The binder covers an acidic surface on a Nudix hydrolase domain-containing protein from Bacillales: a glutamate-rich helix with an exposed methionine, the neighbouring strands, and a loop bearing several hydrophobic side chains. It is a 90-residue minibinder that meets this surface with four strands and a loop. All structures and binding outcomes here are computed predictions, not experimental measurements.

Target sequence: MEKVFGEKVPGLDYLKRTGVYAVIFHQEKDKILTVRNKTGHYFLPGGGMEENESHVECLEREMMEETGYDVSIRTYIGNAMCYFFSRKGEPFLGEGHFYLVELNEQMLEPLEDDHVPVWMDRKDAKSLLVHEHHYWAIEEAWKKSASDNE

Starting binder: MVEFNDIDRRRKYDGYFVRFEEKDGRYIATVFAARRPRDGKKPKVYRVRYDLSSLLSDLDDEELEREGREFAEDFKRQLGTDNVRLRVRP

Folding the sequences together gives this model.
């Protein structure tokens, strides 16, 4: 289930970055949870692992930091890679590990407003999310959810 | 009795969330300690996990609730804070 997005430019040395991200559907499954950063760009909730963290530990921490919500980590959706350039023109190969996640209760106050949780209509996700592999993960999660209902 | 030496008491944390649960036959308390941003420093959540399965077994729901409350009260006493929220199982 390895998927690769973006365009690799031959001859560049790409820096690999690994992150863990959550796909969270609203009850009606028409919306997914995203985070809007300070410059107005949208991402799935999540981020890079810290020293000695598991994927689950990383997601629990990141979700608490970004939203204040406790979460239940469900199905592993898979991993995908994306070639992209940073704002500074640095070439990155982003590896994302994606999990289907459910929100529990909000247990801490949201910390800062420079990462704002936003419920996004799933139909808008392809055009609004910065990274193509984040959109891929939403579609894979949707497929798994539809399958399980049968 | 659990000793909470993994949490640096010299640092000022603004609040705590304790999740106390039975999962896959194990009894786990997870503590999140939050520090709000100040003076240009970014917010941070620290996560510490306590596996209590060597101390607890075969709890029913009422017993699990009691153990979770006891854990949180002990945590409050050792840390000297009342700013602790508790959730027992998901």

Each trial makes one or two swaps in the parent sequence, meaning the best binder so far, and is judged against it.

## Trial 1: R47M

Binder R47, on strand 3, lies against target E57 and forms salt bridges with E57 and E60. What R47M produces is tighter predicted binding, and the swap enters the parent sequence.

The methionine rests on target E57 and R61, while binder R49 takes over both salt bridges. The likely benefit is that charge pairing survives while a neutral side chain sits beside the positive R61.

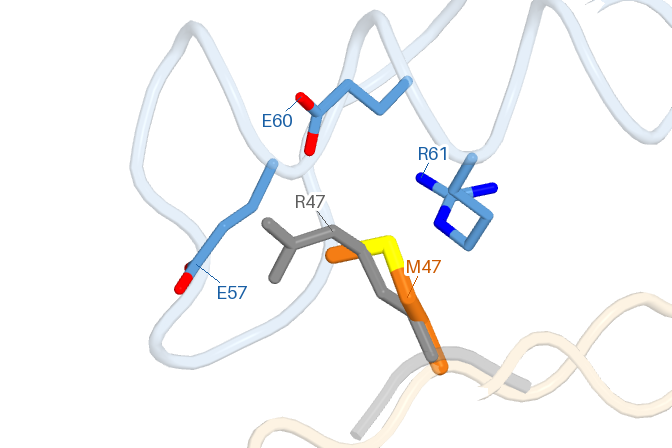
R47M, with the old side chain in gray, the new one in orange, and target E57, E60 and R61 in blue. Each close-up shows one of several predicted models, with close polar atoms joined by dashes; a bond that most other predictions lack is treated as absent in the text.

## Trial 2: F17V and R19Y

On binder strand 1, F17 touches target M64, D70, M107 and L108, and R19 pairs with target E60 and D70. With F17V and R19Y, computed affinity decreases, so the parent sequence stands.

Valine keeps the hydrophobic partners but no longer reaches D70. Tyrosine contacts M64 and hydrogen-bonds to D70, yet cannot replace the salt bridges. The lost charge is a plausible cause, though the smaller residue at 17 may contribute.

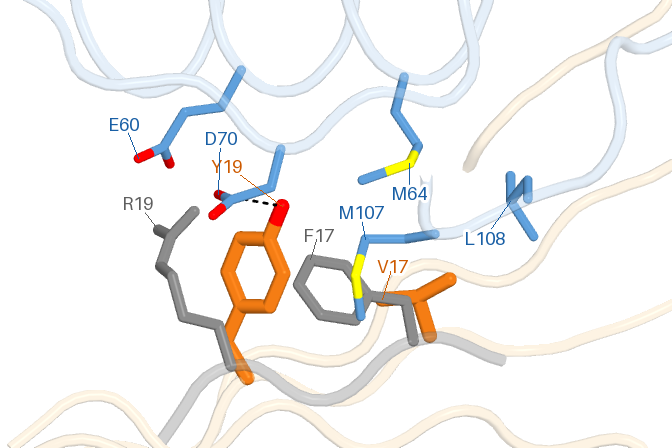
F17V and R19Y, with target E60, M64, D70, M107 and L108.

## Trial 3: V45L and R85M

Binder V45, on strand 3, sits against target M64 and E65 and makes a backbone hydrogen bond to E65. R85, on strand 4, touches target M107 and hydrogen-bonds to its backbone. Under V45L and R85M, predicted affinity goes down sharply, and neither is kept.

Leucine reaches additionally to target R61 and L111, and methionine still touches M107, but both hydrogen bonds disappear. Binder K44 also loses its salt bridge to target E50, although it escapes the like charge of R61. The larger leucine may displace strand 3, but this pair cannot separate the two effects.

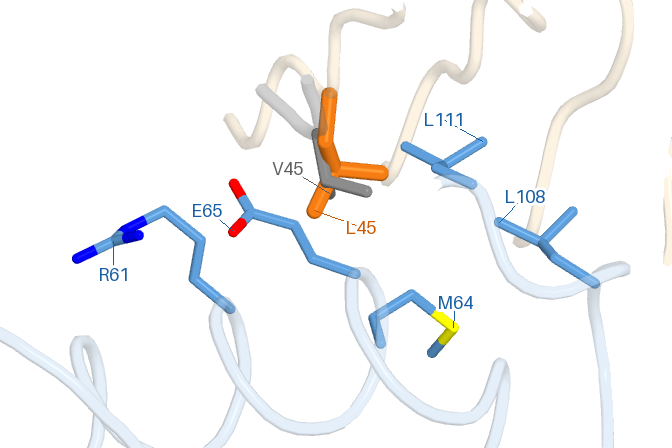
V45L, with target R61, M64, E65, L108 and L111.

## Trial 4: R87S

In the parent sequence, R87 on strand 4 leans on target N104. The binder with R87S is expected to bind about as avidly as before, and the swap is not adopted.

Serine exchanges that contact for a hydrogen bond to target E105. Either the two interactions are of similar value or neither matters much.

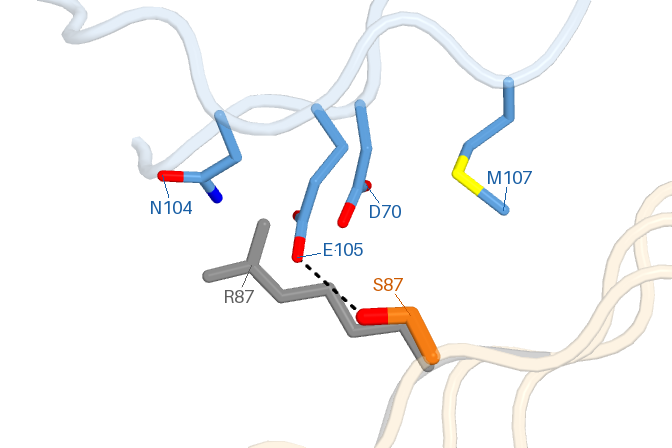
R87S, with target D70, N104, E105 and M107.

## Trial 5: F32Y

Binder F32, on strand 2, lies across E60 and M64 of the target helix. Modelled affinity with F32Y is compromised, so phenylalanine stays.

Tyrosine touches the same residues, so the contacts do not explain the loss. One possibility is that its hydroxyl is partly buried without a good hydrogen-bonding partner.

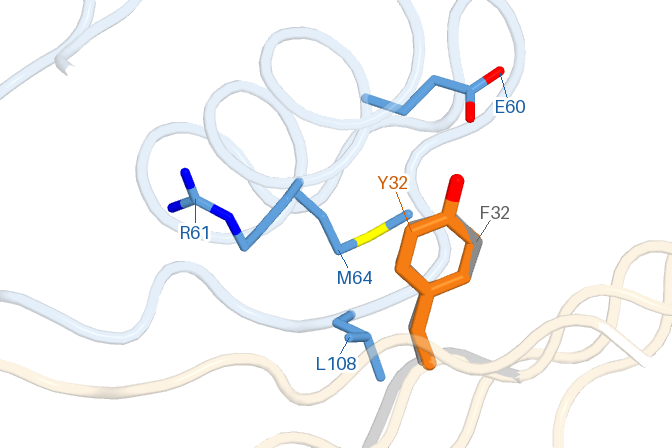
F32Y, with target E60, R61, M64 and L108.

## Trial 6: V45N

V45N puts a polar side chain of similar size in place of the binder valine that meets target M64 and E65. The swap greatly weakens predicted affinity and is set aside.

No reliable bound arrangement emerges, so there are no new contacts to read. Asparagine is probably a poor partner for the hydrophobic M64, and it is less inclined than valine to form a strand.

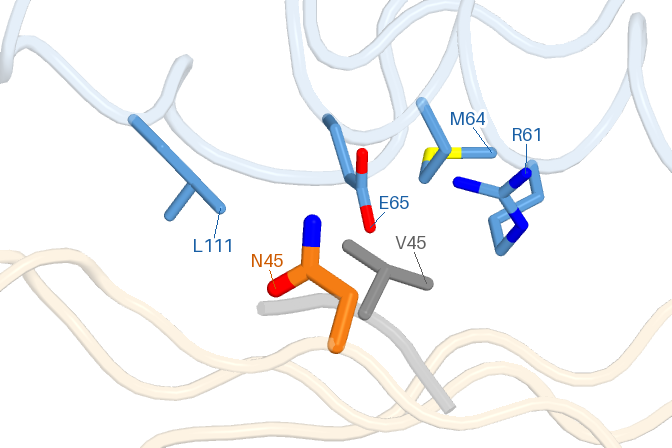
V45N laid onto the pose of the parent sequence, with target R61, M64, E65 and L111.

## Trial 7: F17Y and P43Y

Binder F17 nestles among target M64, D70, M107 and L108, while P43, in the loop before strand 3, touches target L111. Together, F17Y and P43Y produce essentially unaltered binding in the prediction, and the parent sequence is retained.

The binder shifts on the target. Y17 keeps only M107, whereas Y43 covers L108 and L111. Binder K42 gains contact with target H115, and binder R49 loses its salt bridge to E57. Gains along the loop may offset losses on the strands, so neither swap is necessarily neutral alone.

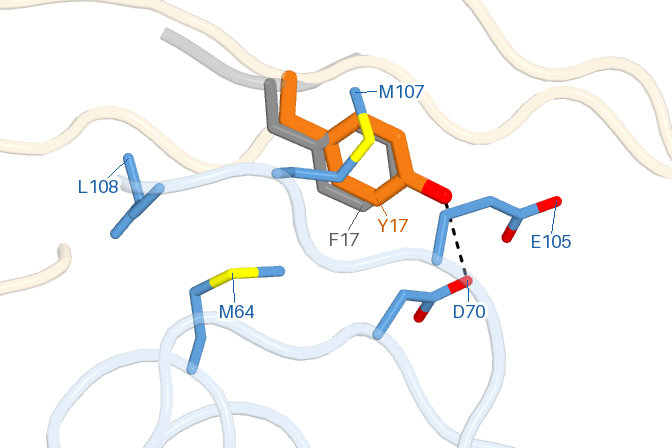
F17Y, with target M64, D70, E105, M107 and L108.

## Trial 8: Y16F and R87A

Binder Y16, on strand 1, only grazes target L108, and R87 rests on target N104. In the variant carrying Y16F and R87A, computed affinity increases, and both join M47 in the parent sequence.

F16 remains marginal to the interface, and A87 just brushes target M107. The new interactions lie elsewhere: binder R89 settles on N104, and binder R36 gains a hydrogen bond to the backbone of target L111 and a salt bridge with D113. Shortening residue 87 may make room for R89, but serine there brought no gain, and neither swap can be credited alone.

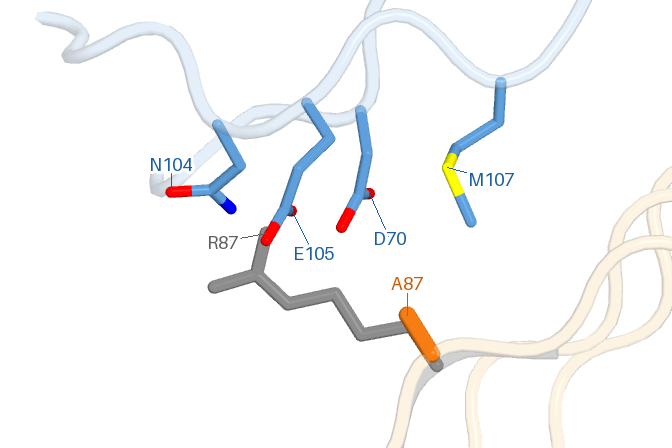
R87A, with target D70, N104, E105 and M107.

## Trial 9: R19H and V45M

Binder R19 bridges target E60 and D70, and V45 meets the target helix at M64 and E65. Under R19H and V45M, predicted affinity falls steeply, and both are dropped.

Histidine hardly reaches D70 and makes neither salt bridge. Methionine extends to target L108 and L111, but the backbone hydrogen bond to E65 goes. Binder K44 also parts from target E50, and binder M47 from E60. Both lost charge pairing and crowding at 45 could be responsible.

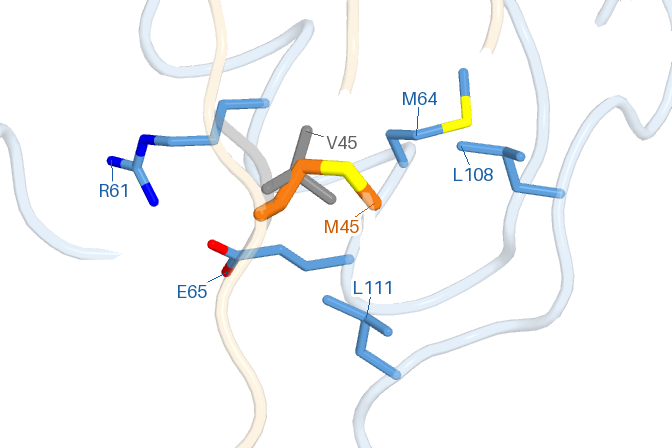
V45M, with target R61, M64, E65, L108 and L111.

## Trial 10: R19E

R19E reverses the charge of the binder residue that pairs with target E60 and D70. This binder is expected to bind far less avidly than the parent sequence, which keeps its arginine.

The variant cannot be placed on the target with any certainty. A carboxylate between two others would presumably be repelled, and this single swap supports the idea that losing R19 hurt the earlier pairs too.

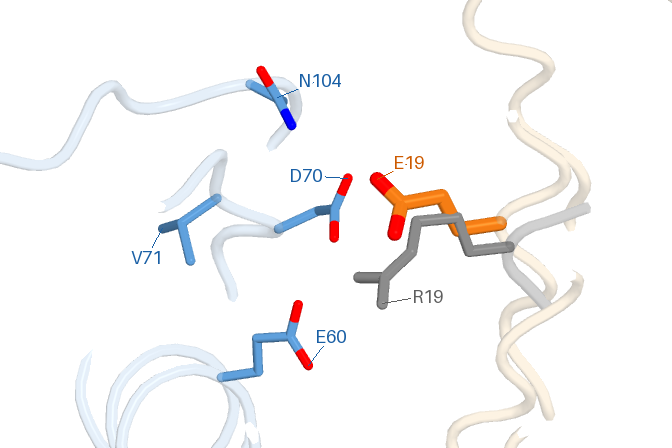
R19E, with target E60, D70, V71 and N104.

## Trial 11: M47K

Binder M47 now lies against target E60 and R61. With M47K, modelled affinity is severely compromised, and methionine is retained.

Lysine forms a salt bridge with E60 but gives up the packing on R61, and farther away binder R36 loses its pairing with target D113. Both arginine and lysine thus fare worse than methionine here. I infer that a positive charge is unwelcome so close to R61, even with an acid in reach.

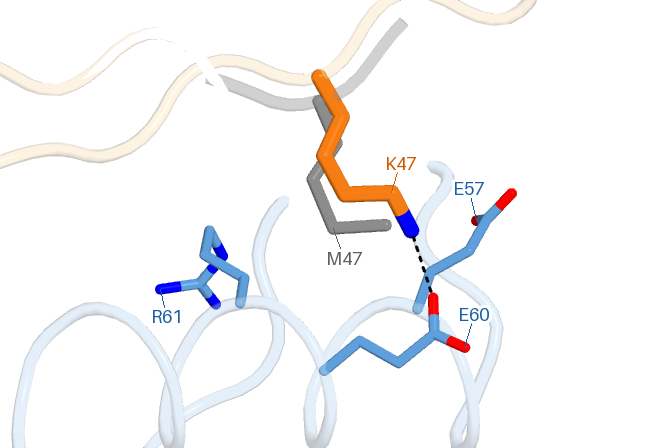
M47K, with target E57, E60 and R61.

## Trial 12: R35F

Binder R35, on strand 2, makes only glancing contact with target L111. R35F improves predicted affinity and is carried into the parent sequence.

Phenylalanine is just as peripheral, so the contacts offer no explanation. It might stabilize the strand or help position the adjacent R36, but that is conjecture.

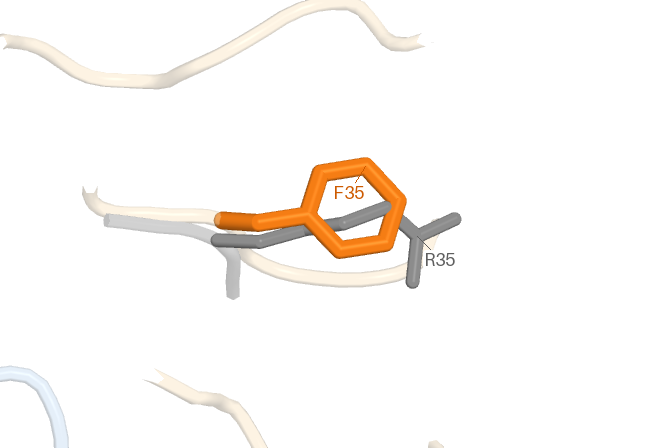
R35F, with no target residue near enough to be drawn.

## Trial 13: G15M and R89H

Binder G15, on strand 1, scarcely touches target L108. R89, on strand 4, rests on target N104 and forms salt bridges with D70 and E105. What G15M and R89H produce is much weaker computed binding, so neither goes forward.

Methionine now lies on L108, while binder F17 loses its contact with that leucine. Histidine only skims D70 and E105, as suits a shorter and mostly neutral side chain. The missing salt bridges are a likely cost, although competition for L108 could also matter.

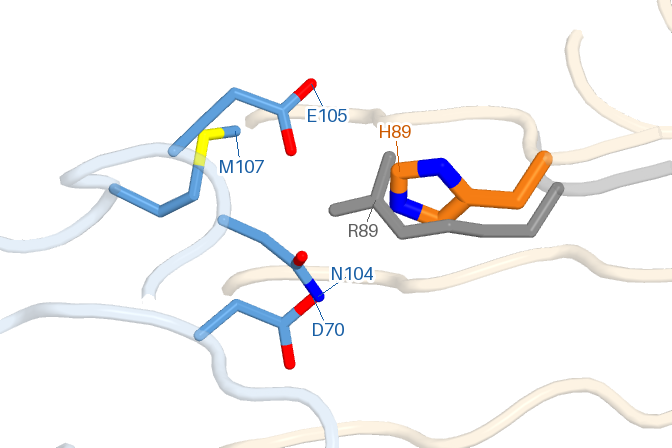
R89H, with target D70, N104, E105 and M107.

## Trial 14: R36Q

From the binder loop, R36 hydrogen-bonds to the backbone of target L111 and pairs with D113. With R36Q, predicted affinity decreases relative to the parent sequence, and arginine stays.

Glutamine finds no lasting partner on the target. Binder M47 gains contact with target E57, but this apparently does not make up for releasing the target loop.

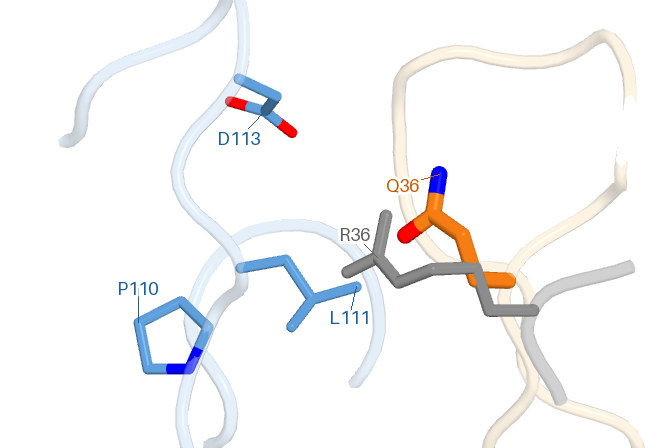
R36Q, with target P110, L111 and D113.

## Trial 15: A87Q

Binder A87 has only a faint contact with target M107. Under A87Q, modelled affinity goes down, and alanine is kept.

Glutamine brushes target D70, E105 and M107 without engaging them, while binder R89 loses its contact with N104 and its salt bridge to E105. Residues 87 and 89 project from the same face of the strand, so a long side chain at 87 probably obstructs R89.

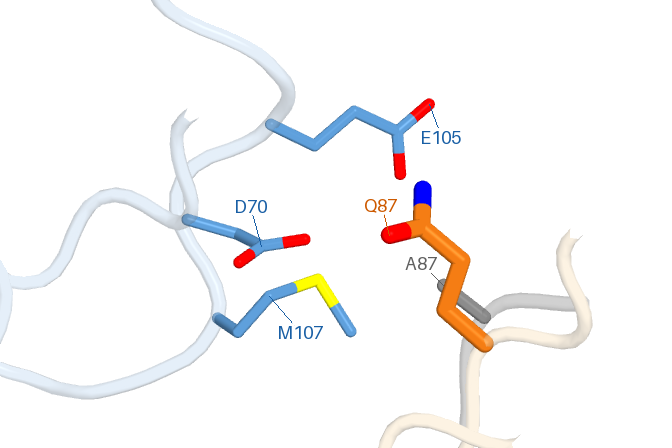
A87Q, with target D70, E105 and M107.

## Trial 16: R36K and V45F

Binder R36 holds target L111 and D113, and V45 sits on target M64 and E65. The binder with R36K and V45F is predicted to bind far less avidly, leaving the parent sequence unchanged.

Lysine keeps the charge but makes no persistent contact, suggesting that arginine's reach and hydrogen-bonding geometry matter. Phenylalanine spreads onto target L108 and L111 and, like leucine and methionine, forfeits the backbone hydrogen bond to E65. Binder M47 moves from target E60 and R61 to E57, which binder R49 also pairs with. Bulk at 45 may again displace the strand, though the swaps are not separated.

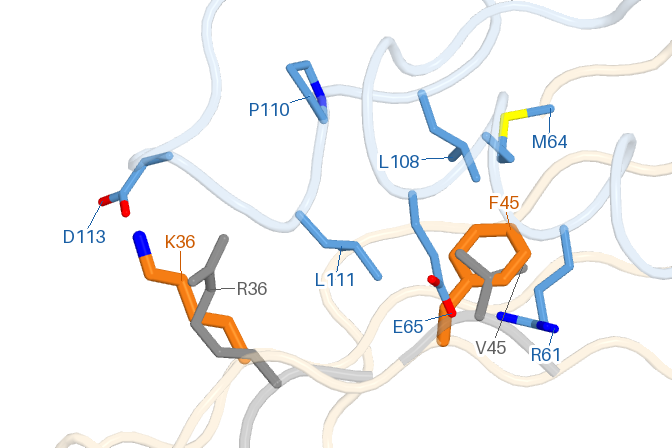
V45F and R36K, with target R61, M64, E65, L108, P110, L111 and D113.

## What the target favors

The best design overall carries Y16F, R35F, R47M and R87A. It is predicted to bind far better than the starting binder, and its interface is modelled with confidence.

Final binder: MVEFNDIDRRRKYDGFFVRFEEKDGRYIATVFAAFRPRDGKKPKVYMVRYDLSSLLSDLDDEELEREGREFAEDFKRQLGTDNVRLAVRP

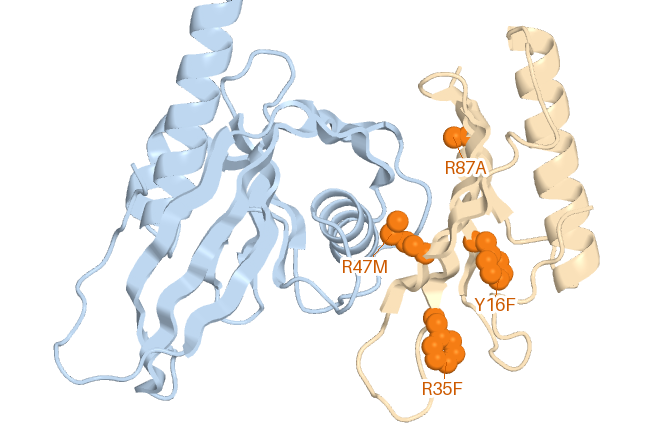
The whole final complex, with the target in pale blue, the binder in pale orange, and side chains that differ from the start as orange spheres.

The predictions favor a hydrophobic centre ringed by arginines. Binder F17, F32 and V45 surround target M64, with F17 extending to M107 and L108. Around them, binder R19 pairs with target E60 and D70, R49 with E60, R89 with D70 and E105, and R36 with D113 and the L111 backbone. Position 47 does best with neutral methionine beside target R61, and a small residue at 87 appears to leave R89 room. Phenylalanines at 16 and 35 hardly meet the target, and only F35 shows a benefit on its own.

The predictions argue against an acid at 19, a positive charge at 47, tyrosine at 32, and glutamine at 36 or 87. They also favor keeping compact, hydrophobic valine at 45. Asparagine alone is very costly there, and every larger residue, each tried with a second swap, touches more of the target while losing the backbone hydrogen bond to E65.